# Fitting an antibody to a charged endonuclease surface

How does an antibody grip a surface where acids and lysines surround exposed backbone and a few nonpolar side chains? Covering a polar group displaces water, a cost that must be repaid through fit or new bonds. This is the problem posed by our target, a PD(D/E)XK endonuclease domain-containing protein.

Target sequence: MSDKELTGLAGEFEVASELCRRGFYAQLTLKSRERTDVIVTRDEGFIRVQVKSKVGSCWPGCKGVYGKDSLLFFVDFEGKDLTERPDFYLLKPGEWRSLLEEALEDKVESGKVKIDEKNIPIWPDQEFKGYDVHPEEIKEHKERWDKVEESLR

Starting antibody Fv: VH: EVKLEESGGGLVQPGGSMKLSCAASGFTNSISYDNWVRQSPEKGLEWVAEIKDAADDDAIYYAESVKERFTILRDDSKSSVYLQMNSLRAEDTGIYYCSREVFPIPGYPEPSRLVWGAGTTVTVSS VL: DIQMTQSPTSLSASVGETVTITCRTSENVFKYVTWYQQKQGKSPQVLVYNSNNLADGVPSRFSGSGSGTQYSLKINSLQPEDFGTYYCQHKFQPPYTFGGGTKLEIK

This is the structural model for those sequences.
Amino acid sequence: MSDKELTGLAGEFEVASELCRRGFYAQLTLKSRERTDVIVTRDEGFIRVQVKSKVGSCWPGCKGVYGKDSLLFFVDFEGKDLTERPDFYLLKPGEWRSLLEEALEDKVESGKVKIDEKNIPIWPDQEFKGYDVHPEEIKEHKERWDKVEESLR
Amino acid sequence: EVKLEESGGGLVQPGGSMKLSCAASGFTNSISYDNWVRQSPEKGLEWVAEIKDAADDDAIYYAESVKERFTILRDDSKSSVYLQMNSLRAEDTGIYYCSREVFPIPGYPEPSRLVWGAGTTVTVSS
Amino acid sequence: DIQMTQSPTSLSASVGETVTITCRTSENVFKYVTWYQQKQGKSPQVLVYNSNNLADGVPSRFSGSGSGTQYSLKINSLQPEDFGTYYCQHKFQPPYTFGGGTKLEIK
Repeated sequence: MSDKELTGLAGEFEVASELCRRGFYAQLTLKSRERTDVIVTRDEGFIRVQVKSKVGSCWPGCKGVYGKDSLLFFVDFEGKDLTERPDFYLLKPGEWRSLLEEALEDKVESGKVKIDEKNIPIWPDQEFKGYDVHPEEIKEHKERWDKVEESLR
Repeated sequence: EVKLEESGGGLVQPGGSMKLSCAASGFTNSISYDNWVRQSPEKGLEWVAEIKDAADDDAIYYAESVKERFTILRDDSKSSVYLQMNSLRAEDTGIYYCSREVFPIPGYPEPSRLVWGAGTTVTVSS
Repeated sequence: DIQMTQSPTSLSASVGETVTITCRTSENVFKYVTWYQQKQGKSPQVLVYNSNNLADGVPSRFSGSGSGTQYSLKINSLQPEDFGTYYCQHKFQPPYTFGGGTKLEIK
């Protein structure tokens, strides 16, 4: 298993652990084809969670999430020792889209990038999809575990 | 003591190829992002390429001016980073620096480092 | 591409003076700005990273500040060894562009 795969897996376990301690049933998917890393349930509600993890300065190439039953988690291991809790950031699909619209405003206006109906930033001239996210861009979403309850309703 | 040493520069004709090397030594217990930056009197400092650590997907980025002509590579077994430069043009002339941004392992107090080599000169001239 | 507009291009000052060099960005770079000093014939050396963090070994008379699209490097009580060229660079989204430089000379 590569270092990338282990970092990603560690982030998924960290998210699942936090959710269980907060009273949600959380289960890692064994092998996901639809980009869902964690399934979260309570009562009759469920949400699909995508987890992006990093050890360096940014989360590269993020595509985000869409649909009201989804949440995007960013997990930051940068500067953490093995006994320290990583930083967690939680975004709803609409908040992900708002981040992109604000960050890419001029480039969307000029046609350099398009944000599709699934909230994926597409760069037509570069055959590239995604956006590199930095922690300062999403600091207001830090530790917003209330969004889990909100998304299950 | 951490160190980056560039080599492989020199004179080359337009349309030619050249491979630059950046040998790294003294780095331990770290996550690193590697970059090539060039400097010329006319353009000043210009970022050329980046390769991120394996832990961050080995993501690779290029300046538009070099895209599809230059390739950045990392060889961990030789503790080296390379820049393969093809289809060279006069405007590629300059001093090429490698730089490394280091993210130390937490719990082992060591400051973050941004290290530059001394540079190697590339001259593209007929 | 994010443009880095550095000012002044050239600055004359005496030992003991305090100077400020500025860098304006065309877009918000979220404090991901690095300041460098370059001496004649040498590679750039890091002074400040992430806008306001002093690199190890850099004298405390150097400081950085700023957010959004405006960033500054301040040098208190200039010393003879501080004369040289200063650059800003953003490290937010590639390409990681540099400012045009500020040459700091003895008055």

All structures and outcomes here are model predictions, and experiments might disagree. Binder residues carry HC (heavy chain) or LC (light chain), numbered sequentially along each chain; all others belong to the target. Each design modifies the reference, the best design so far, initially the starting Fv.

## 1. CDR-H1 and CDR-L1

What happens with HC Ile31Leu, HC Tyr33Leu and LC Phe30Asp?

Result: The design is computed to be strongly unfavorable, with no reliable pose. In the reference, HC Ile31 touches Val55, HC Tyr33 covers Gly56 and hydrogen-bonds to the Ser57 backbone, and LC Phe30 lies against Glu136 and Glu137. Losing two rings and placing an acid beside glutamates may both contribute.

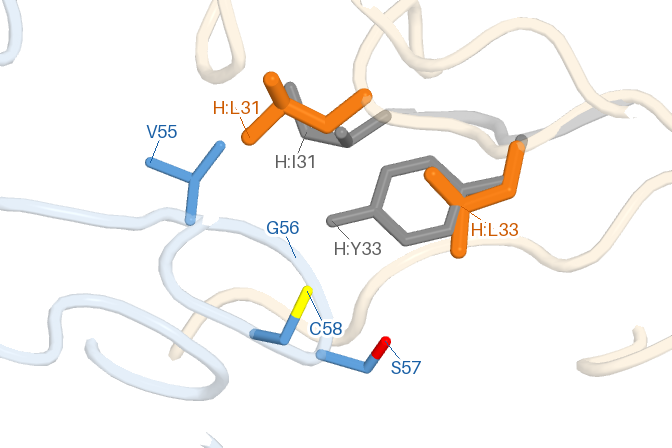
HC Ile31Leu and HC Tyr33Leu overlaid on the earlier pose near Val55 to Cys58, with old side chains gray, new ones orange and target residues blue. These views use one predicted model apiece and draw its polar contacts as dashes; some don't hold up in repeat predictions, and the text doesn't count them.

## 2. CDR-H1, CDR-H2 and CDR-L1

How do HC Tyr33Thr, HC Asp56His and LC Tyr32Phe fare?

Result: They are expected to reduce affinity sharply, and the pose becomes uncertain. The original residues hydrogen-bond to the backbone of Ser57, Gly56 and Glu136, respectively. Phenylalanine lacks the hydroxyl and threonine the reach, though the three effects cannot be separated.

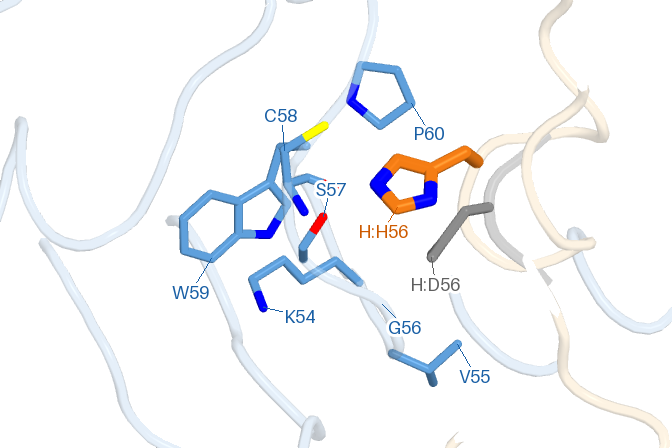
HC Asp56His overlaid on the earlier pose beside Lys54 to Pro60.

## 3. CDR-H2 and CDR-H3

What follows from HC Asp56Asn and HC Gly107Asn?

Result: Predicted affinity is essentially unchanged. HC Asn56 gives up the Gly56 bond and grazes Lys52, while HC Asn107 brushes Leu82. The pose shifts: HC Tyr33 gains Cys58 as HC Pro106 leaves Lys80 and Asp81. Gains and losses may cancel, and the reference stays.

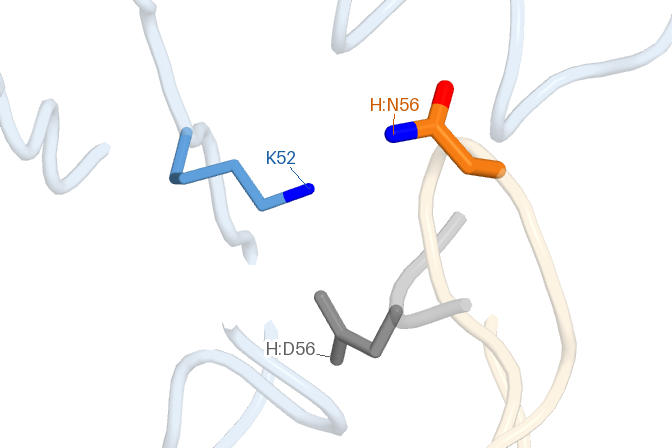
HC Asp56Asn near Lys52, with the old binder overlaid on the new pose.

## 4. CDR-H1 and CDR-H2

What if HC Asp56Asn accompanies HC Tyr33Trp?

Result: The pair is expected to enhance affinity and becomes the reference. In a shifted pose, HC Trp33 trades tyrosine's hydrogen bond for packing across Gly56, Ser57, Cys58 and Pro60. A broad indole suits such a stretch of small residues. HC Asn56 has no lasting contact and also appeared in neutral design 3, so tryptophan is the likelier contributor.

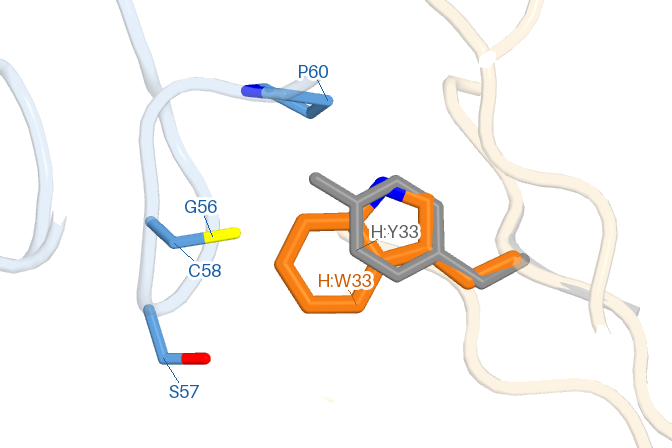
HC Tyr33Trp against Gly56, Ser57, Cys58 and Pro60, with the old binder overlaid on the new pose.

## 5. CDR-H1 and CDR-H3

Where do HC Trp33Ile and HC Gly107Tyr lead?

Result: The design is far inferior by the score and has no dependable pose. Isoleucine probably cannot span the loop as the indole does. HC Gly107 also makes a backbone hydrogen bond with Leu82 in this reference, which a bulky ring could disturb.

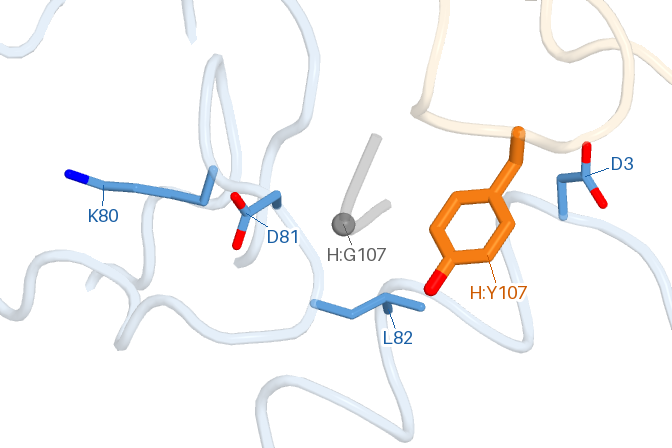
HC Gly107Tyr overlaid on the earlier pose near Asp3, Lys80, Asp81 and Leu82.

## 6. CDR-L1 and CDR-L3

What about LC Phe30Leu, LC Lys91Arg and LC Pro94Ser?

Result: A large reduction in affinity is expected, with no convincing pose. LC Phe30 had rested on Glu136, whereas LC Lys91 and LC Pro94 only skimmed His134 and Lys107. Losing the flat ring may matter, as may loosening a loop by removing proline.

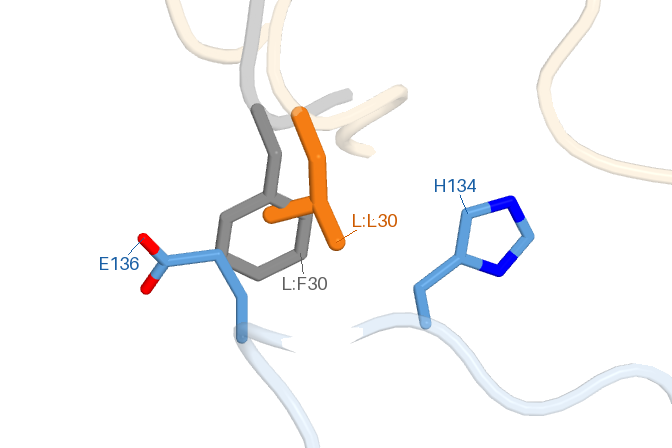
LC Phe30Leu near His134 and Glu136.

## 7. CDR-H1 and CDR-L1

What do HC Asn29His and LC Phe30Arg do?

Result: The pair is computed to be unfavorable. HC His29, like asparagine, hardly reaches Asp3, and HC Ile31 loses its contact there. LC Arg30 only grazes Glu136, where phenylalanine packed. An opposite charge nearby does not guarantee a salt bridge.

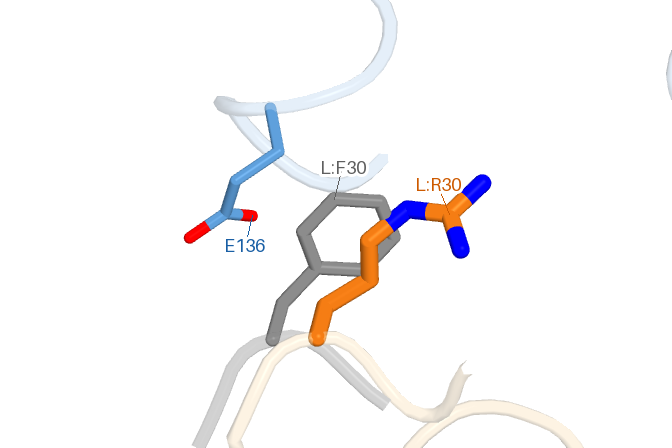
LC Phe30Arg beside Glu136.

## 8. CDR-H1 and CDR-H3

How does the interface respond to HC Trp33Leu and HC Pro106Phe?

Result: This combination is expected to reduce affinity greatly, leaving the pose unresolved. Leucine removes the ring from the Gly56 to Pro60 stretch. HC Pro106 had nestled against Thr7, Val55 and Phe77, where phenylalanine may be too large. Either change could be responsible.

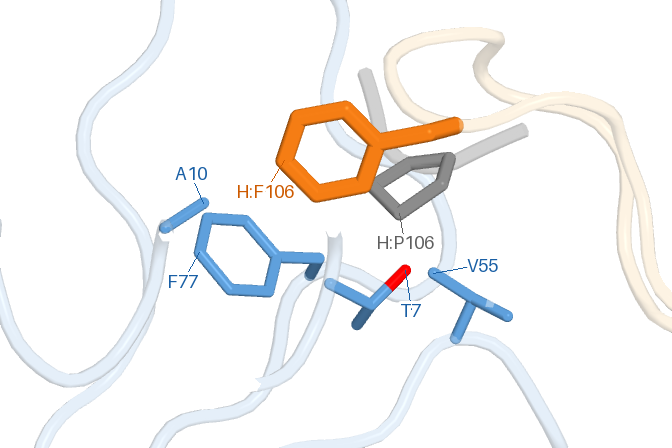
HC Pro106Phe near Thr7, Ala10, Val55 and Phe77.

## 9. CDR-L1 and CDR-L3

What comes of LC Tyr32His and LC Gln93Tyr?

Result: The design is inferior by the score. LC Tyr32 packed against Ser57, His134 and Glu136 and hydrogen-bonded to Glu136; histidine keeps only His134. LC Tyr93 still touches Tyr131 but loses glutamine's hydrogen bonds to Tyr131, His134 and the Asp132 backbone. An amide, both donor and acceptor, seems better matched here.

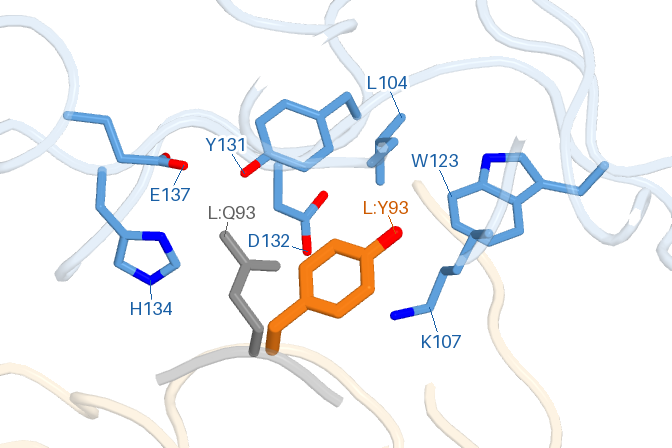
LC Gln93Tyr near Tyr131, Asp132 and His134.

## 10. CDR-H2, CDR-H3 and CDR-L1

How do HC Ala54Pro, HC Pro109Val and LC Tyr32Asn compare with the reference?

Result: Together they are expected to reduce affinity. HC Pro54 loses alanine's Pro60 contact and backbone hydrogen bond to Lys4. HC Val109 leaves Gly79, Lys80 and Asp81, and LC Asn32 retains only His134. A new salt bridge from HC Arg113 to Glu78 apparently cannot compensate.

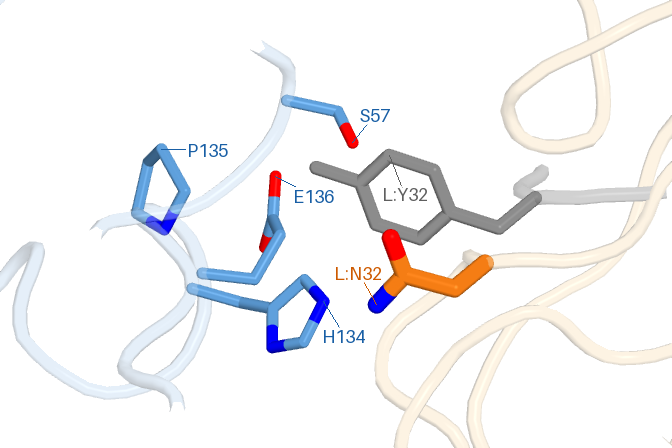
LC Tyr32Asn near Ser57, His134, Pro135 and Glu136.

## 11. CDR-H2 and CDR-H3

What is the effect of HC Ala54Asn, HC Ala55Pro and HC Tyr108Phe?

Result: The trio is computed to be favorable and becomes the reference. HC Asn54 replaces alanine's contacts with a hydrogen bond to the Pro60 backbone. HC Pro55 only brushes Lys4 but may stiffen its loop. HC Phe108 loses a backbone bond to Lys80. The contacts alone do not explain the gain or assign credit.

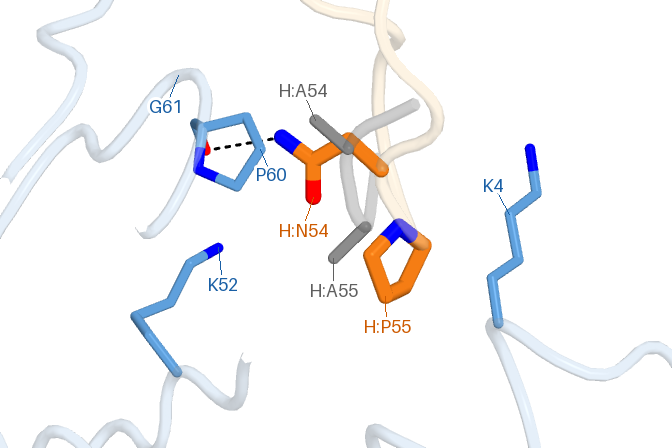
HC Ala54Asn and HC Ala55Pro near Lys4, Lys52, Pro60 and Gly61.

## 12. CDR-H1 and CDR-L3

What happens with HC Asn29Leu and LC Phe92Ile?

Result: The design is markedly inferior by the score. HC 29 remains barely in touch with Asp3. LC Ile92 keeps the packing and backbone hydrogen bond with His134 but loses Glu137. The ring's reach may matter, although that seems a small change for so large a drop.

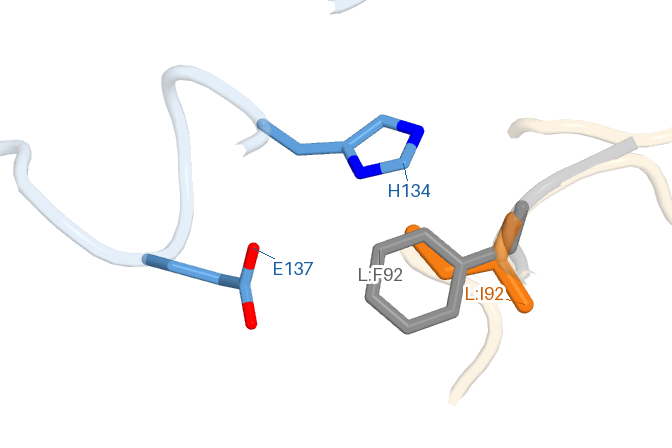
LC Phe92Ile beside His134 and Glu137.

## 13. CDR-H2 and CDR-H3

What do HC Asn56Asp, HC Phe103Tyr and HC Pro109Lys bring?

Result: The design is about level by the score, so the reference stands. HC Asp56 turns a faint Lys52 contact into a salt bridge. HC Lys109 pairs with Asp81 and Glu84, where proline had no steady contact. HC Tyr103 keeps Val55 and Gly56. The new ion pairs may barely repay the cost of shedding water.

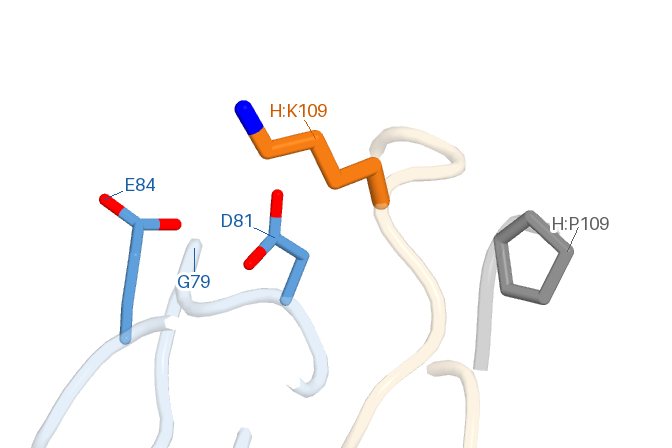
HC Pro109Lys near Gly79, Asp81 and Glu84.

## 14. CDR-H1, CDR-H3 and CDR-L3

Where do HC Asn29Arg, HC Gly107Leu and LC Phe92Asn take us?

Result: They are computed to be highly unfavorable. HC Arg29 gains a salt bridge with Asp3. HC Leu107 meets Val55, perhaps crowding HC Pro106, which loses Val55 and Thr7. LC Asn92 keeps only its backbone bond to His134, and LC Tyr32 loses its Glu136 bond. The lost contacts plausibly outweigh the new ones.

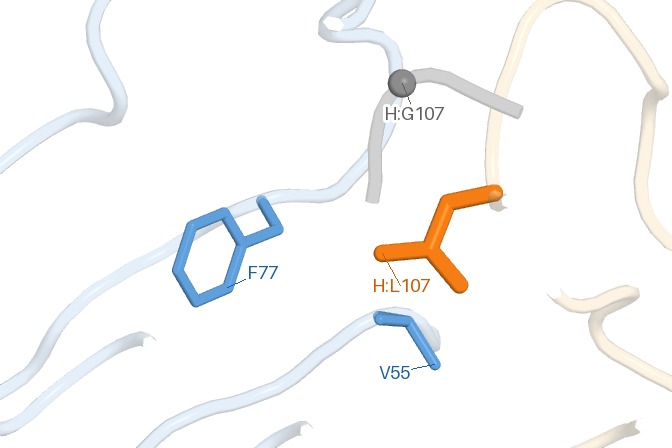
HC Gly107Leu near Val55 and Phe77, with the old binder overlaid on the new pose.

## 15. CDR-H2 and CDR-L2

What if HC Asn56Asp is paired with LC Ser51Ala?

Result: Little change in affinity is expected, and neither substitution is kept. LC 51 has no stable target contact in either form, making this a cleaner test of HC Asp56. Its salt bridge to Lys52 forms again without evident benefit.

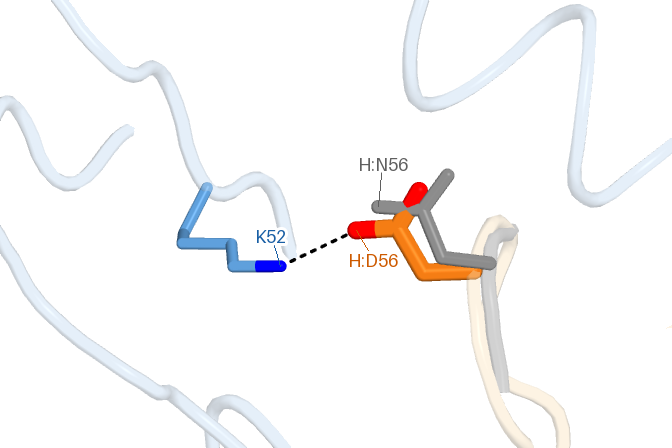
HC Asn56Asp beside Lys52.

## 16. CDR-H2, CDR-L1 and CDR-L3

How do HC Asn54Tyr, LC Tyr32Ser and LC Phe92Tyr fare?

Result: The design is much inferior by the score. HC Tyr54 exchanges the Pro60 hydrogen bond for a backbone bond to Lys4 and packing on Lys52 and Pro60. LC Tyr92 keeps its packing but hydrogen-bonds to Tyr131 instead of His134. LC Ser32 bonds to His134 yet loses all of tyrosine's packing and its Glu136 bond, a plausible source of the decline.

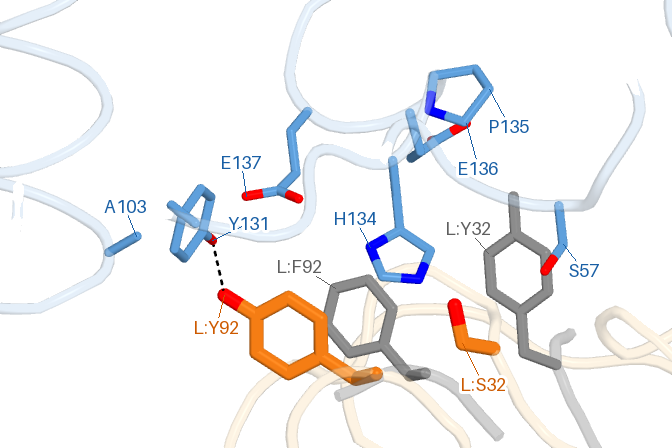
LC Phe92Tyr and LC Tyr32Ser near Ser57, Tyr131, His134, Glu136 and Glu137.

## 17. CDR-H2 and CDR-L1

What follows from HC Asn54Arg, HC Pro55Val and LC Phe30Asn?

Result: A steep reduction in affinity is expected. HC Arg54 moves the hydrogen bond from Pro60 to the Gly61 backbone and packs against Gly61 and Phe128. HC Val55 remains marginal, and LC Asn30 still meets Glu136. The contacts do not explain the drop; lost loop rigidity or aromatic surface might.

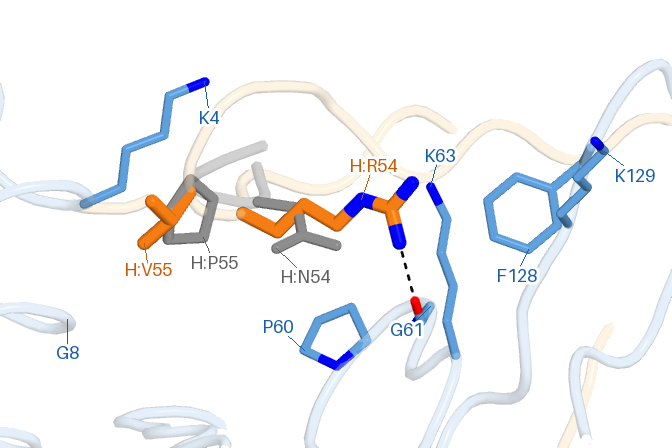
HC Asn54Arg and HC Pro55Val near Lys4, Gly8, Pro60, Gly61 and Phe128.

## What this target asks of a binder

Design 11 is the best overall, far superior to the start by the score and with a confidently modelled interface. It carries HC Tyr33Trp, HC Ala54Asn, HC Ala55Pro, HC Asp56Asn and HC Tyr108Phe.

Final sequence: VH: EVKLEESGGGLVQPGGSMKLSCAASGFTNSISWDNWVRQSPEKGLEWVAEIKDNPNDDAIYYAESVKERFTILRDDSKSSVYLQMNSLRAEDTGIYYCSREVFPIPGFPEPSRLVWGAGTTVTVSS VL: DIQMTQSPTSLSASVGETVTITCRTSENVFKYVTWYQQKQGKSPQVLVYNSNNLADGVPSRFSGSGSGTQYSLKINSLQPEDFGTYYCQHKFQPPYTFGGGTKLEIK

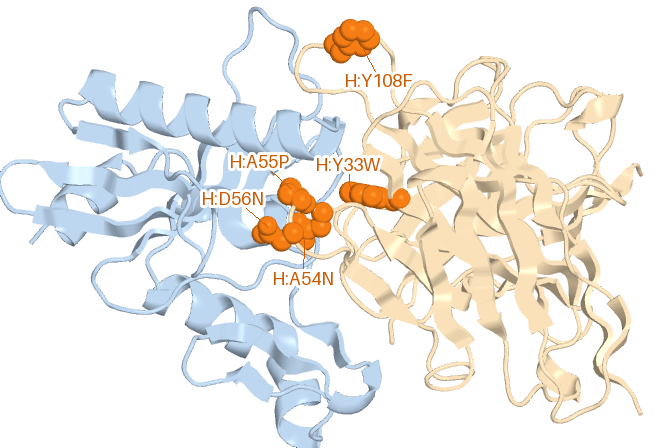
The final complex, with the target pale blue, the binder pale orange and side chains that differ from the start as orange spheres.

The predictions favor two anchoring patches. On the first, a broad aromatic at HC 33 covers Gly56 to Pro60, while HC Ile31, HC Phe103 and compact HC Pro106 gather around Val55. HC Asn54 supplies a bond to the Pro60 backbone beside rigid HC Pro55. On the second, rings at LC 30, LC 32 and LC 92 cover His134, Glu136 and Glu137, with tyrosine preferred at LC 32 and glutamine's amide at LC 93. HC Lys52, HC Asp53 and HC Asp57 pair with Asp132, Lys4 and Lys63, though their importance is untested.

The predictions argue against replacing the anchoring rings with smaller or nonaromatic side chains, or putting bulk at HC 106 and HC 107, although each such change came with others. They also give little reason to add peripheral salt bridges at the expense of close packing and well-placed hydrogen bonds.